# Side-chain replacements in an antibody Fv against ferrous iron transport protein A

The site on ferrous iron transport protein A from Bacillota posed a problem of mixed chemistry: a binder had to accommodate basic and acidic side chains lying close together, alongside exposed nonpolar groups. All structures and binding changes described here were computational predictions, not observations.

Target: MTLDLIKRGQCFKINRIDNETVRSQAIRFGIAEGEWLTCEEVVPAGPIVIRKNRQQIAMGRQLAKEISISLN

Starting Fv: VH: QVQLVQSGAEVKKPGASVKVSCKASGYNFIFDYIHWVRQAPGQGLEWMGETLVIDGDTTYNEKFKGKATMTRDTSTSTAYMELSSLRSEDTAVYYCTISKDFDLLLAYWGQGTLVTVSS VL: DIVMTQTPLSLSVTPGQPASISCRSSQSLVDILGKNKLEWYLQKPGQSPKLLIYKASNRASGVPDRFSGSGSGTDFTLKISRVEAEDVGVYYCFQNYQDPVTFGQGTKLEIK

In silico complex, binder last:
């Protein structure tokens, strides 16, 4: 599934980011393939807030659609 | 019921090492953080660091880098903290505590392990 | 590191009277969602710490309603409306905003 479908409170793993530009942007946020993160909030009509440790990252829905994840 | 049971009290000489264990039971903690908190006699609480259980990613308080090594064994639901090159000022009660990845709150605490370093 | 400063460091209260503990952080604890990452813990004599308050004002499960938290940014207060004998212990504020996460010095509450 893609990150734009994540729900508040779900822990997820980044599977792959096929688009090279998107992958470069994700790395600048400190996220990479194989990392486990948590969805802290899904702002209505707004960004998805994900977290690694205490580092919060607000991500737009368009970018999130291009990030493949697995839940668990 | 979530329970954290720590290993028993230790008495060590300066220069030795000690490894404190913290066994979790009552649920699957793989998505949780395990923290270690120190309390020297008559003193306040001091956060030492944390480990995300699922990938072992560990963040140390800089004060304890090189002193403490934090590990976990997911197959036994046990976290470990090893203190090296012990000095008398390392005498303290060491707590493990677990926070859930969702809220990061220190909701579950072990009973504490007294480590005494005496020359 | 974020320094957490509690006042007073010791408090002696007649049973049934209110108590108030102040906590100040060296920088704002407001996250990108507008939440104050400030918690209060109580360590009763001979026990492990227990969570009382999170996000400055939310009581943890099982915490009596005589405990309340308030404040925002850098200034926070824990209030006990009517102190009871079981409230004896050391109260710590804790910032959960930035590594290394840090406790205040503690406030020892005693019954007069």
């Amino acid at each position: 599934m893609t990150l734009d479908l994540i729900k508040r409170g779900q822990c997820f793993k980044i599977n792959r980011i096929d688009n090279e530009t998107v992958r470069s942007q994700a790395i600048r946020f400190g996220i990479a393939e194989g990392e486990w993160l948590t969805c802290e909030e899904v702002v209505p009509a707004g960004p998805i807030v994900i977290r690694k440790n205490r580092q919060q990252i607000a991500m737009g829905r368009q970018l999130a659609k291009e990030i493949s994840i697995s839940l668990n | 019921q979530v329970q954290l049971v720590q290993s028993g009290a230790e008495v060590k000489k300066p220069g030795a090492s000690v490894k404190v264990s913290c066994k979790a039971s009552g649920y699957n903690f793989i998505f949780d953080y395990i923290h270690w908190v120190r309390q020297a006699p008559g003193q306040g609480l001091e956060w030492m660091g944390e480990t995300l259980v699922i990938d072992g990613d560990t963040t140390y308080n800089e004060k304890f880098k090189g002193k403490a090594t934090m590990t976990r064994d997911t197959s036994t639901s046990t976290a470990y903290m090893e203190l090296s090159s012990l000095r008398s000022e390392d005498t303290a009660v060491y707590y493990c505590t677990i926070s859930k990845d969702f809220d990061l709150l220190l909701a579950y605490w072990g009973q504490g392990t007294l480590v005494t370093v005496s020359s | 590191d974020i320094v957490m400063t509690q006042t007073p460091l010791s408090l002696s209260v007649t049973p049934g009277q209110p108590a108030s503990i102040s906590c100040r952080s060296s920088q704002s604890l407001v996250d990108i969602l507008g939440k104050n990452k400030l918690e209060w813990y109580l360590q009763k004599p001979g026990q492990s710490p227990k969570l009382l308050i999170y996000k400055a004002s939310n009581r943890a499960s099982g915490v009596p309603d005589r405990f309340s938290g308030s404040g925002s940014g850098t200034d926070f207060t824990l209030k006990i409306s009517r102190v009871e004998a079981e409230d004896v212990g050391v109260y710590y504020c804790f910032q959960n905003y930035q590594d290394p996460v840090t406790f205040g010095q503690g406030t020892k509450l005693e019954i007069k």

Numbering ran sequentially along each chain.

## Heavy-chain Y to L at position 33

With this replacement, the binder was predicted to grip the target better. In CDR-H1, tyrosine had rested against target N53 and hydrogen-bonded to its backbone; leucine only grazed target N53 and R54. Neighbouring contacts rearranged, so removing the ring may have let the loops settle differently. Leucine was carried forward.

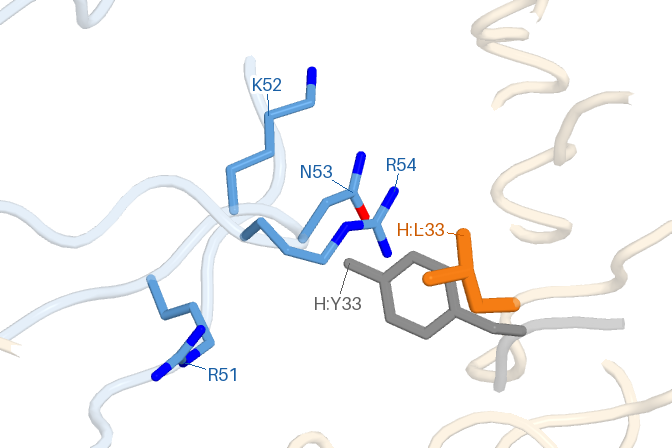
Heavy-chain Y to L at position 33 near target R51, K52, N53 and R54, with the old side chain gray, the new orange and the target blue. Throughout, dashed lines are the polar contacts of just the one model drawn; some don't hold up in repeat predictions, and the text doesn't count them.

## Heavy-chain D to Y at position 55 and light-chain L to N at position 33

The predicted interaction suffered greatly relative to the best design so far. Heavy-chain D55 had touched target W36, and light-chain L33 had covered target E40, E41 and V49. The variant could not be placed reliably, and either added bulk or lost nonpolar contact could have been responsible.

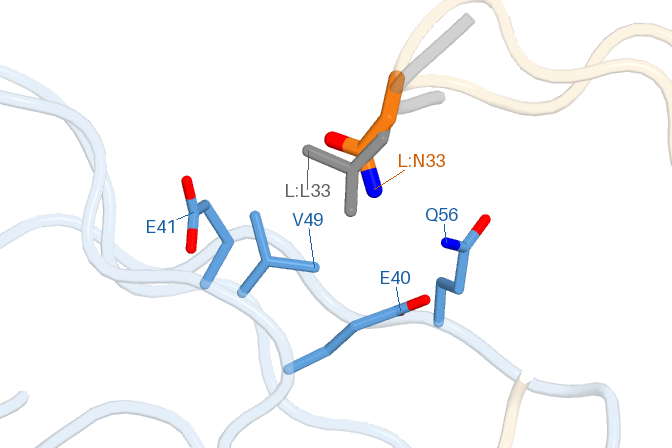
Light-chain L to N at position 33, overlaid on the earlier pose, with target E40, E41 and V49.

## Light-chain L to Y at position 33

The expected effect on affinity was strongly detrimental. No dependable binding geometry emerged, suggesting that the large ring could not substitute for this CDR-L1 leucine against target E40, E41 and V49.

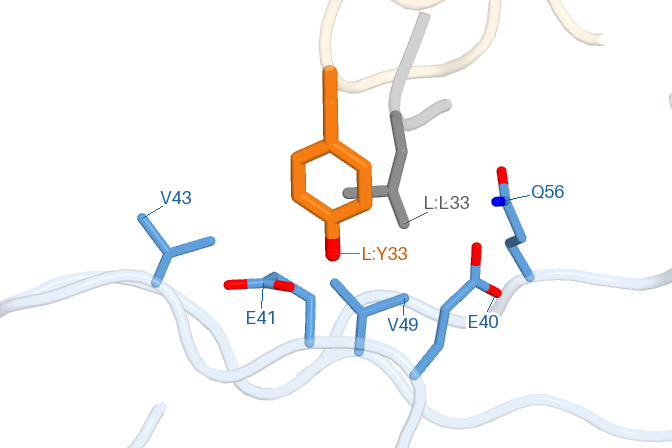
Light-chain L to Y at position 33, with target E40, E41 and V49.

## Heavy-chain E to T at position 50

Predicted binding was sharply down. This CDR-H2 glutamate had formed a salt bridge with target R54 and a hydrogen bond with target N53. Threonine lacked its charge and reach, which probably explained why the complex became uncertain.

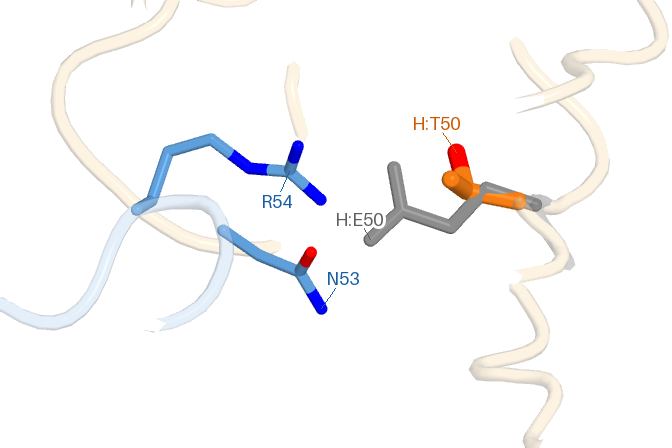
Heavy-chain E to T at position 50, overlaid on the earlier pose, with target N53 and R54.

## Light-chain D to K at position 99

The modelled binder gripped the target far worse. The CDR-L3 aspartate had also paired with target R54, so lysine presumably turned attraction into repulsion. No reliable arrangement was found.

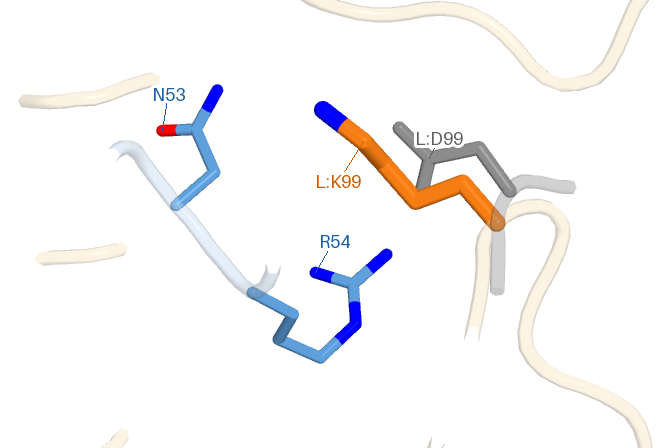
Light-chain D to K at position 99, with target N53 and R54.

## Heavy-chain L to T at position 33

The predicted interaction was essentially unaffected. Leucine had scarcely reached target N53 and R54, and threonine made no persistent contact. The earlier gain therefore probably owed more to losing tyrosine than to acquiring leucine, which was nevertheless retained.

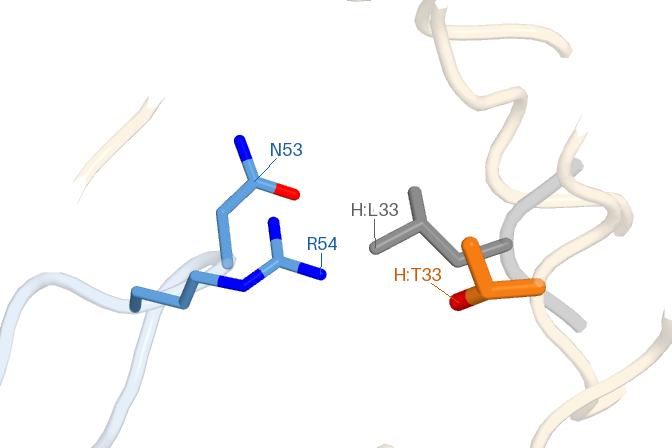
Heavy-chain L to T at position 33, with target N53 and R54.

## Heavy-chain F to H at position 31

Little effect on affinity was expected. The CDR-H1 phenylalanine had lain against target C11 and N72, whereas histidine only brushed target C11 and W36. The position appeared to tolerate a smaller, more polar ring, but the replacement was not kept.

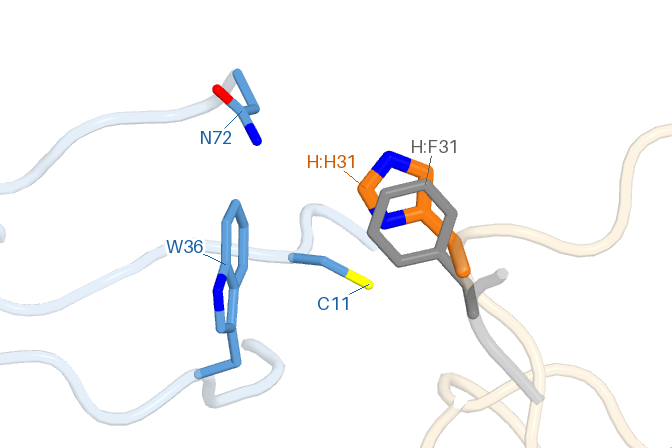
Heavy-chain F to H at position 31, with target C11, W36 and N72.

## Heavy-chain F to L at position 102 and light-chain D to N at position 31

Computed binding fell steeply. Heavy-chain F102, in CDR-H3, had contacted target T38 and R51. Light-chain D31, though near the like-charged target E40, had formed a salt bridge with target R51 and a hydrogen bond with target Q56. The variant's placement was uncertain, and the two effects could not be separated.

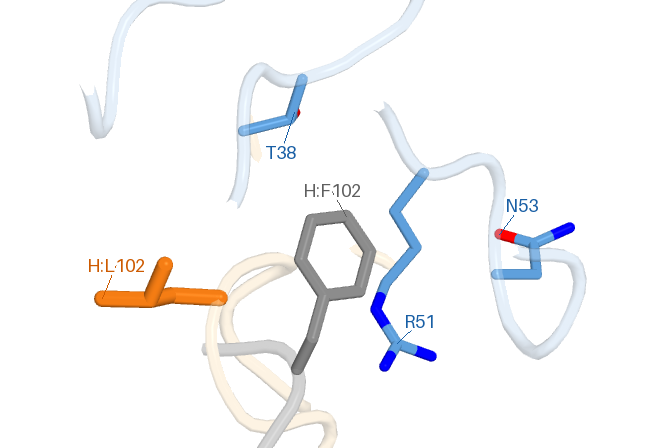
Heavy-chain F to L at position 102, overlaid on the earlier pose, with target T38 and R51.

## Heavy-chain I to L at position 54 and F to S at position 102

With these replacements, the predicted grip was worse. Leucine preserved the CDR-H2 contact with target W36. Serine still touched target R51 but exchanged contact with target T38 for a hydrogen bond to target E40, while light-chain D31 lost its salt bridge. Neither replacement could be blamed individually.

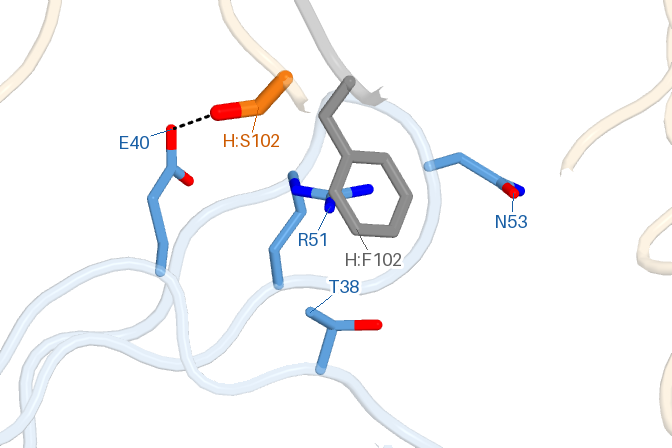
Heavy-chain F to S at position 102, with target T38, E40 and R51.

## Heavy-chain L to D at position 52

The modelled interaction suffered. The CDR-H2 leucine had grazed target W36. Aspartate formed a salt bridge with target K52, as did heavy-chain D55, but light-chain D31 lost its bridge to target R51. The new ion pairs may not have repaid the cost of stripping water from a charge beside an aromatic surface.

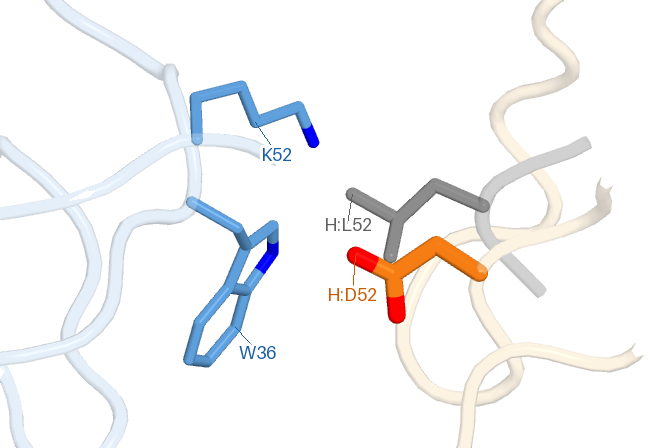
Heavy-chain L to D at position 52, with target W36 and K52.

## Heavy-chain E to K at position 50

The predicted effect on affinity was severely detrimental, and no trustworthy complex resulted. Lysine put a positive charge where glutamate had engaged target N53 and R54. Together with the threonine variant, this suggested a need for an acid here.

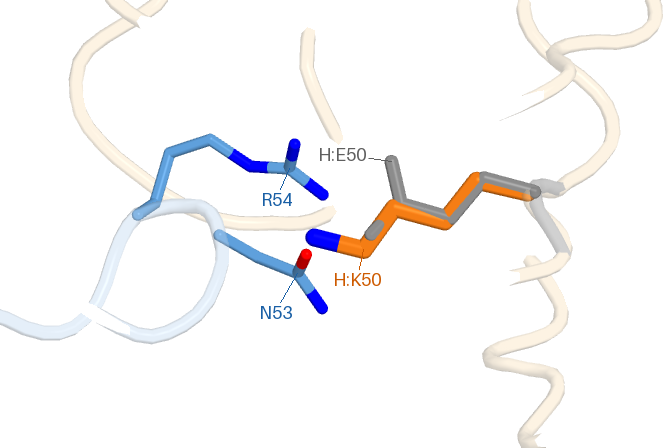
Heavy-chain E to K at position 50, overlaid on the earlier pose, with target N53 and R54.

## Heavy-chain L to T at position 105

Predicted binding was down. Leucine had lightly touched target R54; threonine had no lasting contact, and heavy-chain F102 shifted from target T38 and R51 to R8 and G9. The faint original contact hardly explained the loss, so leucine may have supported the shape of CDR-H3.

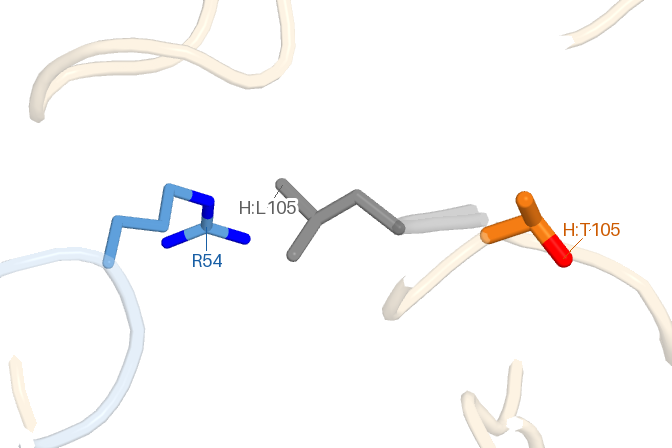
Heavy-chain L to T at position 105, with target R54.

## Light-chain L to M at position 33

This binder was predicted to hold the target less well. Methionine kept the contacts with target E41 and V49 but not E40. Nearby, light-chain D31 lost its bridge to target R51, and light-chain I32 its backbone hydrogen bond to target Q56. Leucine's compact, branched shape seemed to matter beyond hydrophobicity alone.

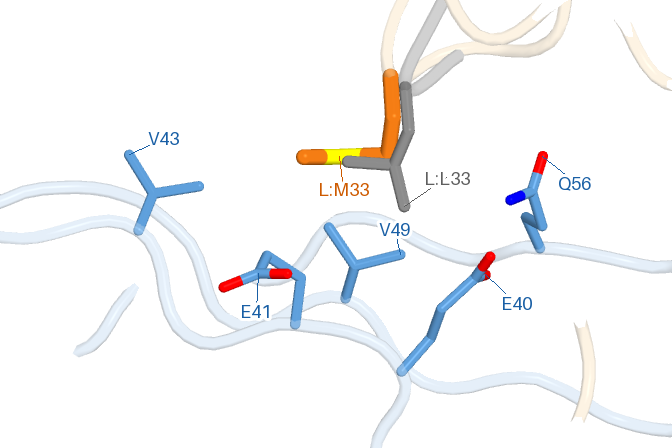
Light-chain L to M at position 33, with target E40, E41, V49 and Q56.

## Heavy-chain F to G at position 102

The computed interaction was largely unaffected. The ring's contacts with target T38 and R51 gave way to a backbone hydrogen bond to R51. Heavy-chain L104 gained contact with target R51 and R54, and light-chain N96 hydrogen-bonded to R54, perhaps compensating. The ring appeared dispensable, although the best design so far retained it.

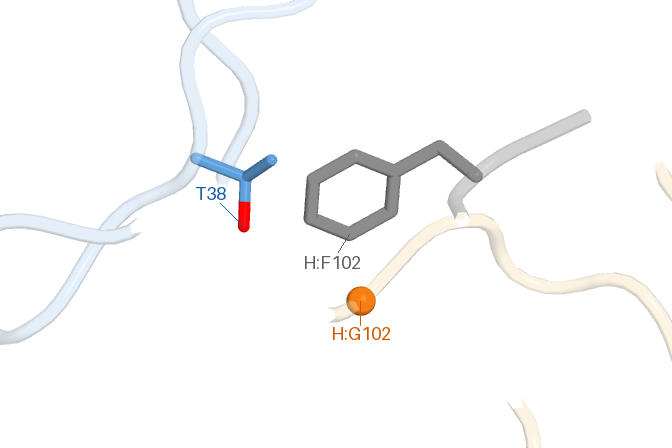
Heavy-chain F to G at position 102, with the old binder overlaid on the new pose near target T38.

## Light-chain V to P at position 101

The expected effect on affinity was beneficial. Both residues lay against target R54, while heavy-chain F102 gained contact with target R8 and G9 and a backbone hydrogen bond to R51. Proline restricts backbone motion and may have steadied CDR-L3 beside the arginine. It was carried forward.

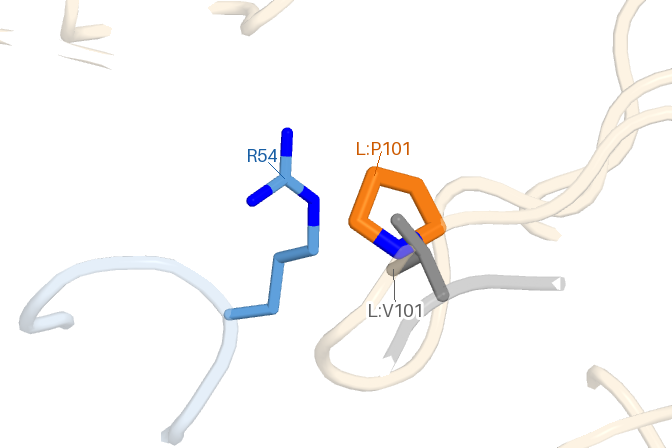
Light-chain V to P at position 101, with target R54.

## Heavy-chain L to F at position 104 and light-chain N to Q at position 96

Modelled binding was down from the best design so far. Phenylalanine added target N53 to leucine's contacts with R51 and R54, and glutamine preserved the hydrogen bond to target R54. However, heavy-chain E50 lost its hydrogen bond to target N53. Either larger side chain may have crowded this loop.

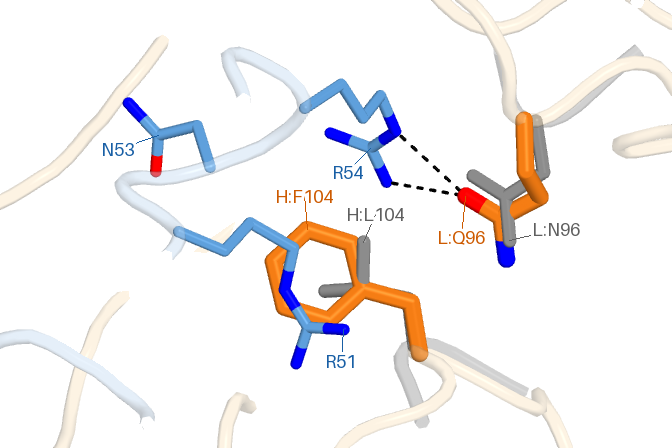
Heavy-chain L to F at position 104 and light-chain N to Q at position 96, with target R51, N53 and R54.

## Heavy-chain F to H at position 31 and D to N at position 101

With this pair, the binder was predicted to grip better. Histidine kept the contacts with target C11 and W36 and hydrogen-bonded to the backbone of target N72. Asparagine gave up aspartate's salt bridge to target R51 but kept the backbone hydrogen bond, and heavy-chain F102 gained contact with target E40. Histidine alone had been neutral in an earlier background, hinting at a role for asparagine or the combination, but asparagine was never tested alone. Both were kept.

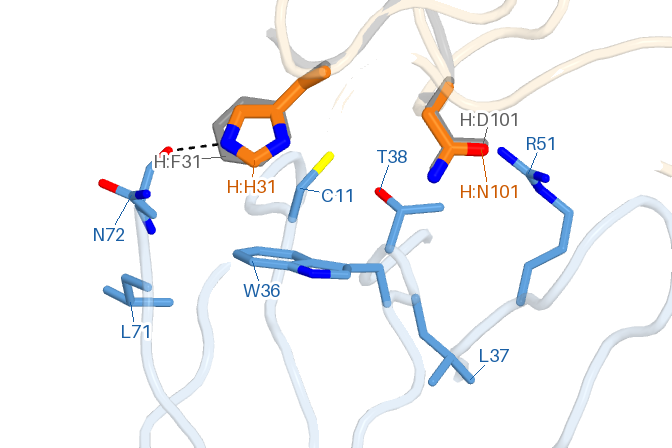
Heavy-chain F to H at position 31 and D to N at position 101, with target C11, W36, R51 and N72.

## The resulting design

The best design overall combined heavy-chain H31, L33 and N101 with light-chain P101. Its predicted binding was far better than that of the starting Fv, and its interface was modelled with confidence.

Final Fv: VH: QVQLVQSGAEVKKPGASVKVSCKASGYNFIHDLIHWVRQAPGQGLEWMGETLVIDGDTTYNEKFKGKATMTRDTSTSTAYMELSSLRSEDTAVYYCTISKNFDLLLAYWGQGTLVTVSS VL: DIVMTQTPLSLSVTPGQPASISCRSSQSLVDILGKNKLEWYLQKPGQSPKLLIYKASNRASGVPDRFSGSGSGTDFTLKISRVEAEDVGVYYCFQNYQDPPTFGQGTKLEIK

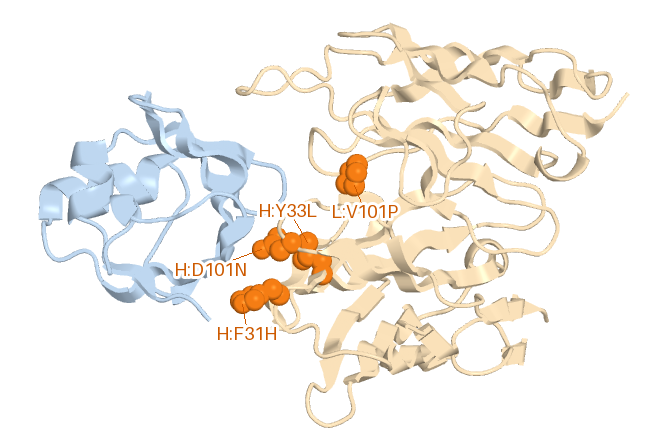
The final complex, with the target pale blue, the binder pale orange and side chains differing from the start as orange spheres.

## What the target favored

The predictions favored enclosing target R54 with acids at heavy-chain 50 and light-chain 99, supported by proline at light-chain 101. Leucine was preferred at light-chain 33, against target E41 and V49, and at heavy-chain 52 and 105. Heavy-chain 33 did better with leucine or threonine than with tyrosine. Target R51 was held by backbone hydrogen bonds from heavy-chain 101 and 102, apparently needing neither an acid at the first nor a ring at the second. Histidine at heavy-chain 31 suited the surface at target C11, W36 and N72 when paired with heavy-chain N101.

The predictions disfavored positive charge facing target R54, bulkier or more flexible residues at light-chain 33, and joint enlargement of heavy-chain 104 and light-chain 96. An added salt bridge did not by itself ensure better predicted binding.